Nanobody mutations against a bacterial AMP-binding enzyme domain

The target is a bacterial AMP-binding enzyme C-terminal domain-containing protein.

Target sequence: MQLQVVEHQEPEISRTRDYLQTIHGVLNADVWTSGDKILARVEVNDWSILSDTDLRMACKKKLGAKLTPSLIMIERIIGERQRSAA

Starting nanobody, numbered sequentially along its chain like the target: EVQLQASGGGFVQPGGSLRLSCAASGARFKNSTNGWFRQAPGKEREFVSAIKMTKDDDHYYADSVKGRFTISRDNSKNTVYLQMNSLRAEDTATYYCAWWGTVNEGLYILYWGQGTQVTVSS

The two are predicted to dock like this:
């Protein structure tokens, strides 16, 4: 029930979330829709220099404009956080 | 360096209105974005609204607030507003202001303000 509130009926945007999570330096990505736009929140390592532009260009190249978020909010995570094997 | 001051919360009856403000001080962000998130007790923080200040402002709303809430900015005051109309009990939450933009050469950083409580109750 709880996760169903995130419009899980949009499997195409799960491709965006999954791709973002493959990018070196990305610890986690959440993707959702706002009307007809895609928004994302991405957690990155504090050493990462990734920007909104870098991530959006990567999404556009890999997935096309339709699956590219209009806005990516980047939050840097301090220090010790590491991606466990997932 | 960057400070966010959120205000405007309070108690209101269902159907009422409130206006939240978020003023930023410190270095201005290039391609800055300001947004609002909210968190009700026992729930995860959720996106409410954002404005991306570009050539043509981009406005974003969660589906649950679209048509009732309006985000706007006063450039002269480096302040963003969230006008909340037709408030419902489910809008009760702590509302958090956020600023996102570039503060160093190409580094994008998200800053959070302190929360302001909105309570919609009879």
């Amino acid at each position: 029930m709880q996760l169903q509130v995130v419009e899980h009926q949009e499997p195409e945007i799960s491709r965006t979330r999954d791709y973002l999570q493959t990018i070196h330096g990305v610890l986690n990505a959440d993707v959702w829709t706002s009307g007809d736009k895609i928004l994302a929140r991405v957690e990155v390592n504090d050493w990462s220099i990734l920007s909104d532009t870098d991530l959006r260009m990567a999404c556009k190249k890999k997935l096309g404009a339709k699956l590219t978020p209009s806005l990516i909010m980047i939050e840097r995570i301090i220090g010790e956080r590491q991606r466990s094997a997932a | 360096e960057v400070q966010l001051q959120a205000s405007g919360g309070g108690f209101v009856q269902p159907g009422g209105s409130l206006r939240l403000s978020c003023a930023a001080s410190g270095a201005r962000f290039k391609n800055s974005t300001n947004g609002w998130f909210r968190q009700a007790p026992g729930k995860e923080r959720e996106f409410v609204s954002a404005i991306k200040m570009t050539k043509d402002d981009d406005h974003y709303y969660a589906d649950s607030v679209k048509g009732r809430f309006t985000i706007s900015r006063d450039n002269s005051k480096n302040t963003v507003y969230l006008q909340m109309n037709s408030l419902r009990a489910e809008d009760t939450a702590t509302y958090y202001c956020a600023w996102w933009g570039t503060v160093n050469e190409g580094l994008y950083i998200l800053y959070w303000g302190q929360g302001t409580q909105v309570t919609v109750s009879s």

All structures and binding effects described here are computed, and none is measured.

Is a mutant with Ala50→Asp and Leu110→Ile predicted to bind less well than the baseline, the starting nanobody? Ala50 in CDR2 grazes the target's Leu71, and Leu110 in CDR3 rests on its Glu75. Yes, predicted binding is weaker, and no reliable pose emerges. A charge beside a hydrophobic leucine may be costly, but either mutation could be responsible.

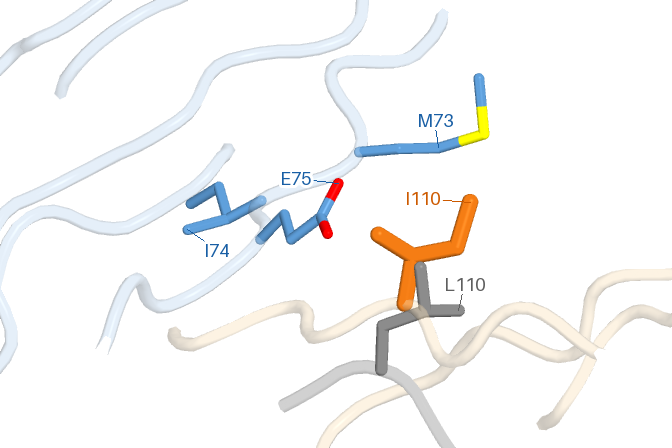
Leu110→Ile near the target's Met73, Ile74 and Glu75, with the old side chain gray, the new one orange and target residues blue. Each close-up shows one of several predicted models, with close polar atoms joined by dashes; the description keeps to bonds found in a majority of the models.

Would Lys52→Tyr with Trp100→Leu be expected to bind better or worse? Lys52 in CDR2 lies near the target's like-charged Arg56, while Trp100 in CDR3 covers its Asp52 and Leu71 through Ile74. Worse, by prediction, with no dependable pose. Losing the broad tryptophan ring may outweigh any relief of charge repulsion.

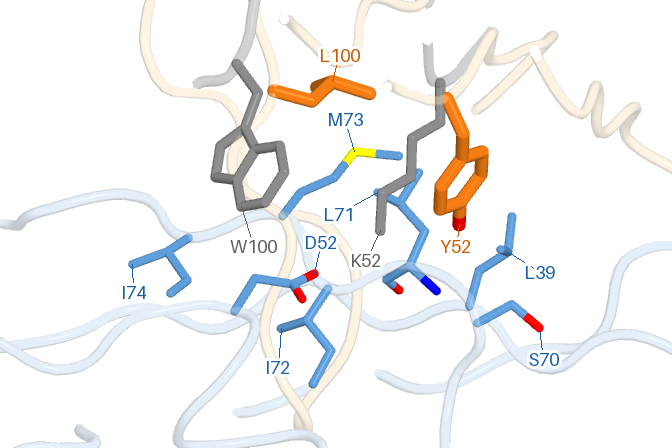
Trp100→Leu and Lys52→Tyr laid onto the baseline pose, near the target's Asp52 and Ser70 through Ile74.

Which is predicted to bind more tightly, the baseline or Ile109→Val? Ile109 in CDR3 only brushes the target's Ile74 and Arg76. Neither; they look equivalent in the model, and the baseline stays. Valine makes the same light contacts, so isoleucine's extra carbon seems to add little.

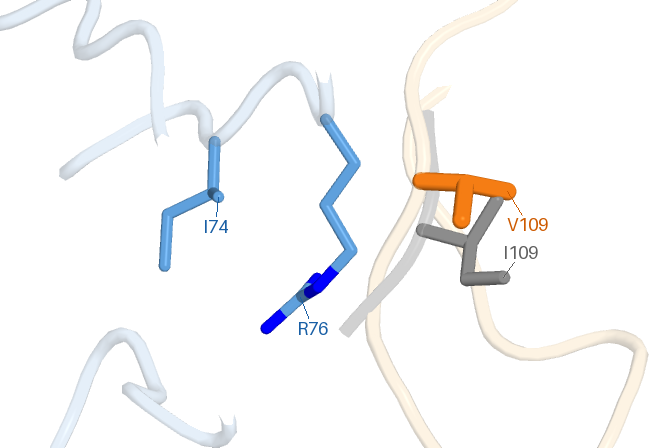
Ile109→Val beside the target's Ile74 and Arg76.

Does Asp58→Gly with Leu107→Glu weaken computed binding? Asp58 in CDR2 has no lasting target contact, and Leu107 in CDR3 leans on the target's Ile49. Yes, predicted binding is weaker, and the complex is uncertain. Glutamate is a poor partner for isoleucine, though glycine could also loosen CDR2.

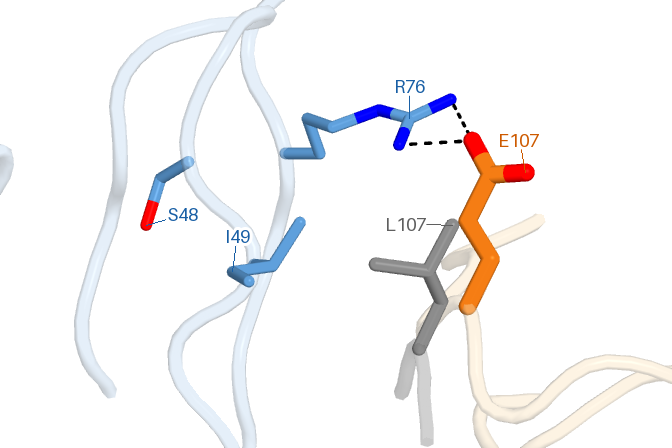
Leu107→Glu near the target's Ser48, Ile49 and Arg76.

Would His59→Glu with Trp100→Val help or hurt? His59 in CDR2 skims the target's Lys37, and Trp100 spans its Asp52 and Leu71 through Ile74. The pair is predicted to hurt, leaving no trustworthy pose. Valine is probably too small to cover that patch, although its effect cannot be separated from the glutamate's.

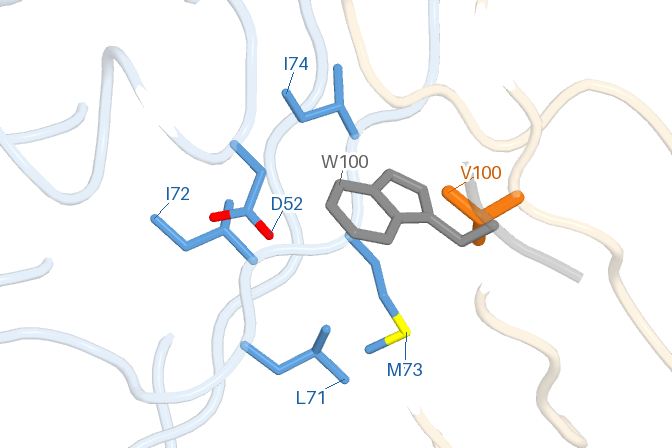
Trp100→Val near the target's Asp52 and Leu71 through Ile74.

Which has the tighter predicted binding, the baseline or a mutant with only Trp100→Lys, replacing the ring that lies on those same target residues? The baseline does, and the mutant finds no convincing pose. Lysine could in principle pair with the target's Asp52, but a thin, charged chain seems a poor substitute for a ring on this largely hydrophobic surface.

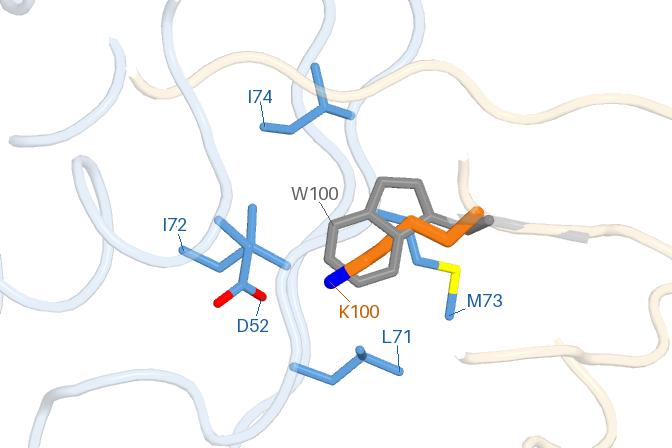
Trp100→Lys laid onto the baseline pose, near the target's Asp52 and Leu71 through Ile74.

Is Ile109→Thr, at the position that lightly touches the target's Ile74 and Arg76, expected to bind less well? No, it is predicted to bind better, and it becomes the baseline. Thr109 packs against Arg76 and hydrogen-bonds to its backbone, while the nanobody's Lys52 gains a hydrogen bond to the backbone of the target's Ser70. Valine is similar in shape and made no real difference, so threonine's hydroxyl is the likely source of the gain.

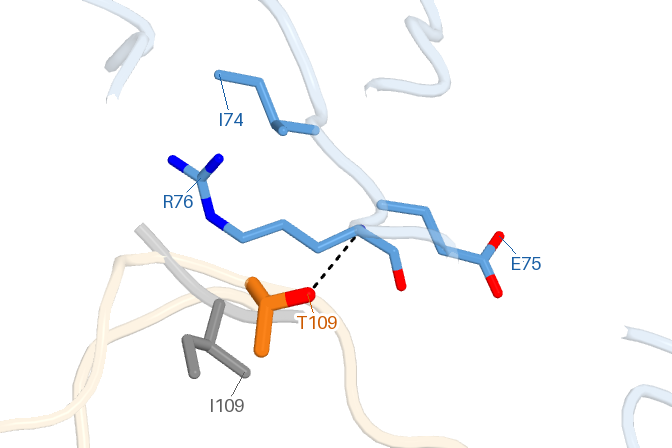
Ile109→Thr beside the target's Ile74, Glu75 and Arg76.

Would Leu110→Pro, replacing the leucine that rests on the target's Glu75, be predicted to bind better or worse than this baseline? Worse, according to the model. Proline still touches Glu75, but the nanobody's Lys52 loses contact with the target's Leu71. Proline restricts the backbone and has no amide hydrogen to donate, which may suit it poorly beside a target strand.

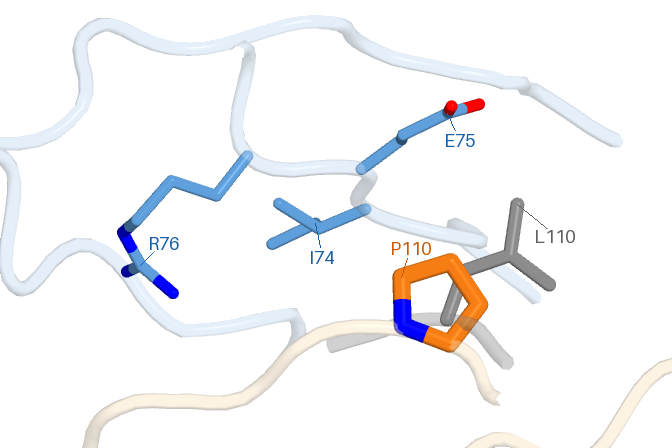
Leu110→Pro beside the target's Ile74, Glu75 and Arg76.

Which is expected to bind more tightly, the baseline or Val103→Arg, at a CDR3 position with no consistent target contact? The prediction favors the mutant, and it is carried forward. Arg103 makes no consistent contact either. Elsewhere, the nanobody's Asp63 gains a hydrogen bond to the target's Thr33, and its Trp112 settles on the target's Arg41 and Glu75. Its Lys52 lets go of the target's Ser70 and Leu71, and its Tyr60 of Ser70. The benefit appears indirect, and the contacts do not reveal how arginine brings it about.

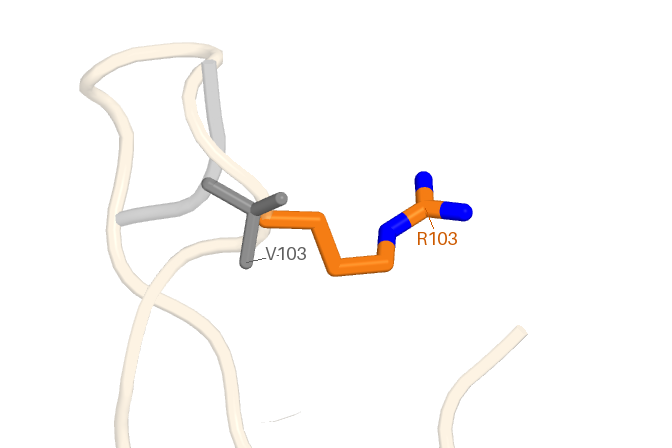
Val103→Arg, with no target residue near enough to draw.

Does Thr33→Gly in the nanobody's CDR1, where threonine lies against the target's Leu71, weaken modelled binding? Yes, predicted binding is far weaker. Glycine loses that contact. Despite some new packing elsewhere, three other links disappear: the nanobody's Phe37, Asp63 and Trp100 part from the target's Trp32, Thr33 and Asp52, respectively. A side chain here probably helps seat the whole nanobody.

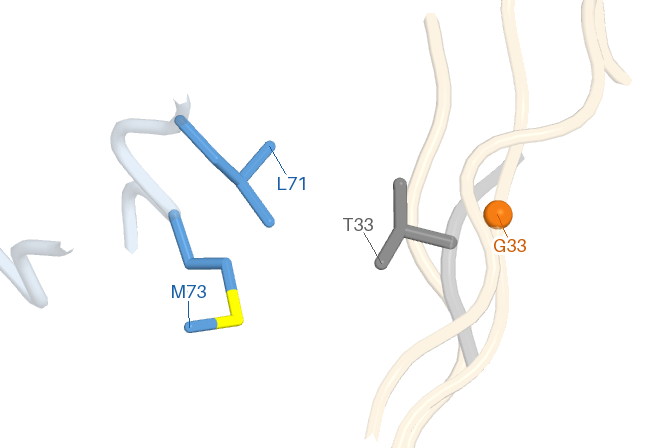
The nanobody's Thr33→Gly near the target's Leu71 and Met73.

Is Thr33→Tyr with Trp100→Leu predicted to bind better or worse? The nanobody's Thr33 touches the target's Leu71, while Trp100 now lies on its Asp52, Met73 and Ile74 and hydrogen-bonds to the Ile74 backbone. Far worse, the model says. Tyr33 keeps the Leu71 contact, but Leu100 only grazes Ile74, and the nanobody's Asp63 loses its bond to the target's Thr33. The missing tryptophan is the likelier cause, given how lysine alone fared there.

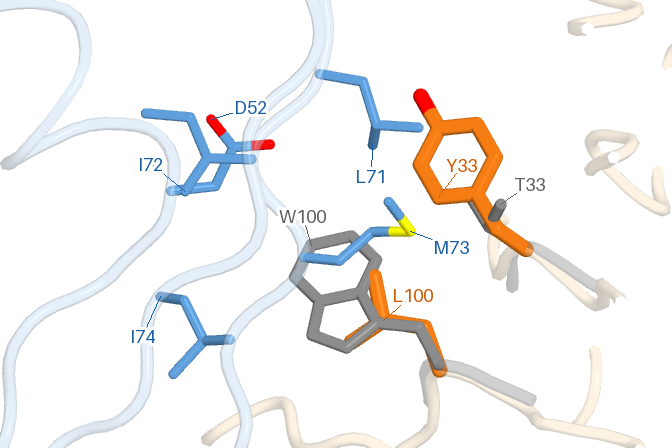
The nanobody's Trp100→Leu and Thr33→Tyr near the target's Asp52 and Leu71 through Ile74.

Which has the stronger computed binding, the baseline or Leu110→Arg? Leu110 now nestles against the target's Arg41, Met73 and Glu75, and forms a backbone-to-backbone hydrogen bond with its Ile74. The baseline wins by a wide predicted margin. The pose shifts, Arg110 has no stable target contact, and the same three links break as with Gly33. Any attraction to Glu75 may be outweighed by lost packing and repulsion from Arg41.

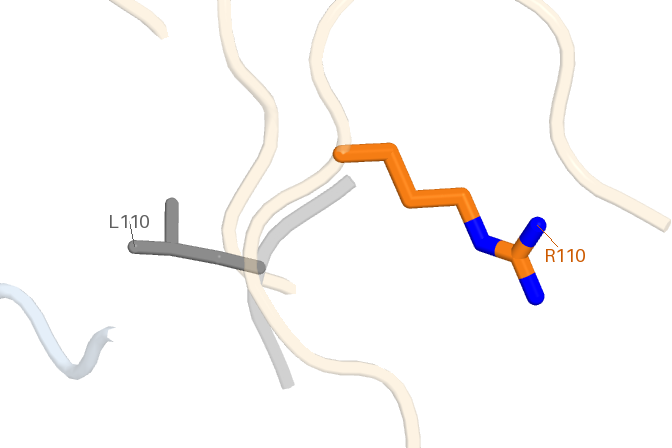
Leu110→Arg, with the baseline nanobody laid onto the mutant's pose and no target residue near enough to draw.

Is Leu110→Phe, another replacement for the leucine against the target's Arg41, Met73 and Glu75, expected to bind less well? Yes, much less well by prediction. Phenylalanine keeps only Glu75 and loses the backbone bond to Ile74. A few contacts form elsewhere, but the same three links break again. Hydrophobicity alone seems insufficient, and the ring may not fit where leucine does.

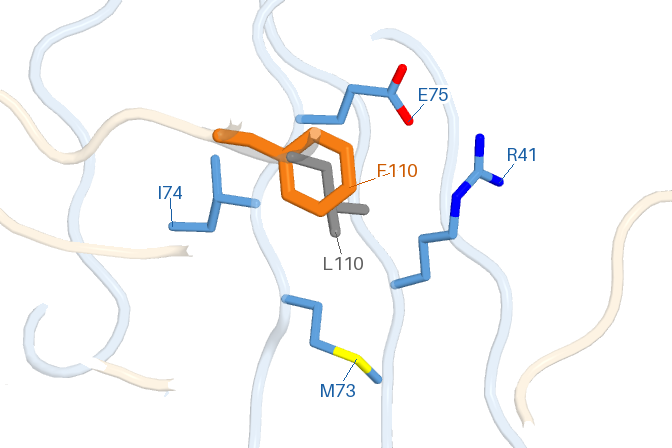
Leu110→Phe among the target's Arg41, Met73, Ile74 and Glu75.

Would Thr33→Tyr with Ala50→Ile be expected to bind better or worse? The nanobody's Thr33 rests on the target's Leu71, which Ala50 just reaches. Better, in the prediction, and both mutations join the baseline. Tyr33 stays on Leu71, and Ile50 lightly touches Leu71 and Met73. The nanobody's Trp100 gains Leu71 but gives up its hydrogen bond to the target's Ile74, while its Tyr60 trades Leu71 for the target's Ser34 and Ser70. Larger side chains may fill the space around this hydrophobic patch better, though neither mutation can be credited alone.

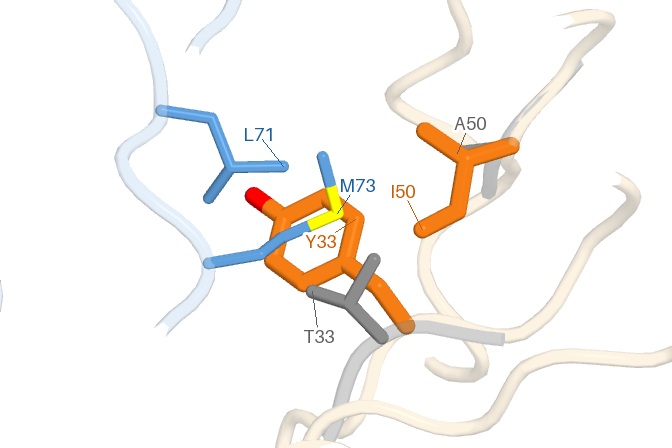
The nanobody's Thr33→Tyr and Ala50→Ile near the target's Leu71 and Met73.

Which is computed to bind more tightly, this baseline or Trp100→Met with Leu110→Arg? Trp100 covers the target's Asp52, Leu71 and Met73, and Leu110 holds its Arg41, Met73 and Glu75, plus the Ile74 backbone. The baseline is predicted to bind far more tightly, and the mutant has no credible pose. Arg110 was already damaging alone, so this says little about methionine itself.

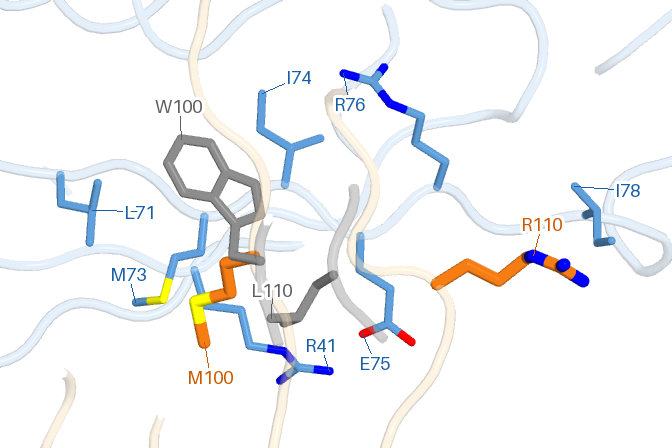
Leu110→Arg and Trp100→Met laid onto the baseline pose, near the target's Arg41, Leu71 and Met73 through Arg76.

Does Leu110→Asn, replacing the leucine that makes those same contacts, weaken predicted binding? Yes, the modelled loss is large. Asparagine touches the target's Glu75 and hydrogen-bonds to the backbone of its Arg76, but gives up Arg41, Met73 and the Ile74 bond. The three links from the nanobody's Phe37, Asp63 and Trp100 break as well. One new polar bond apparently cannot replace leucine's fit.

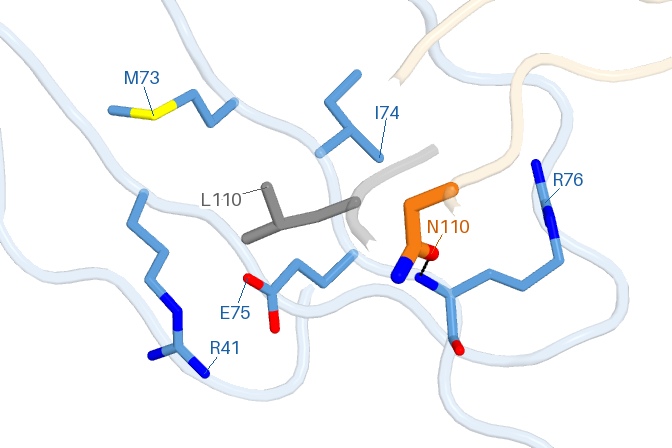
Leu110→Asn near the target's Arg41 and Met73 through Arg76.

The best design overall carries Thr33→Tyr, Ala50→Ile, Val103→Arg and Ile109→Thr. It is predicted to bind far better than the starting nanobody, with a confidently modelled interface.

Final sequence: EVQLQASGGGFVQPGGSLRLSCAASGARFKNSYNGWFRQAPGKEREFVSIIKMTKDDDHYYADSVKGRFTISRDNSKNTVYLQMNSLRAEDTATYYCAWWGTRNEGLYTLYWGQGTQVTVSS

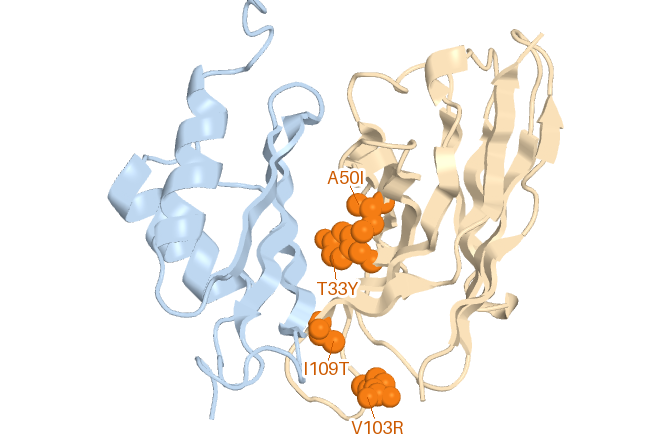
The final complex, with the target pale blue, the nanobody pale orange and the side chains that differ from the start as orange spheres.

What does this target want from a binder? The predictions favor close packing along its Leu71 to Arg76 stretch, supported by hydrogen bonds to its backbone. In CDR3, that means tryptophan's broad ring at 100, leucine's particular shape at 110 and a small hydroxyl-bearing side chain at 109. They also favor tyrosine at 33 together with isoleucine at 50 around the target's Leu71, and arginine at 103 for reasons that remain unclear.

The framework supplies much of the remaining modelled interface, although these positions are never mutated here. The nanobody's Phe37 and Phe47 meet the target's Trp32, its Tyr60, Tyr61 and Asp63 hold the region from the target's Thr33 to Lys37, and its Trp112 lies on the target's Arg41 and Glu75.

The predictions argue against replacing the nanobody's Trp100 or Leu110, even with a charge that looks complementary to a nearby target residue, and against glycine at 33. Acidic residues at 50 or 107, facing hydrophobic target side chains, also look unfavorable, though that evidence comes only from paired mutations.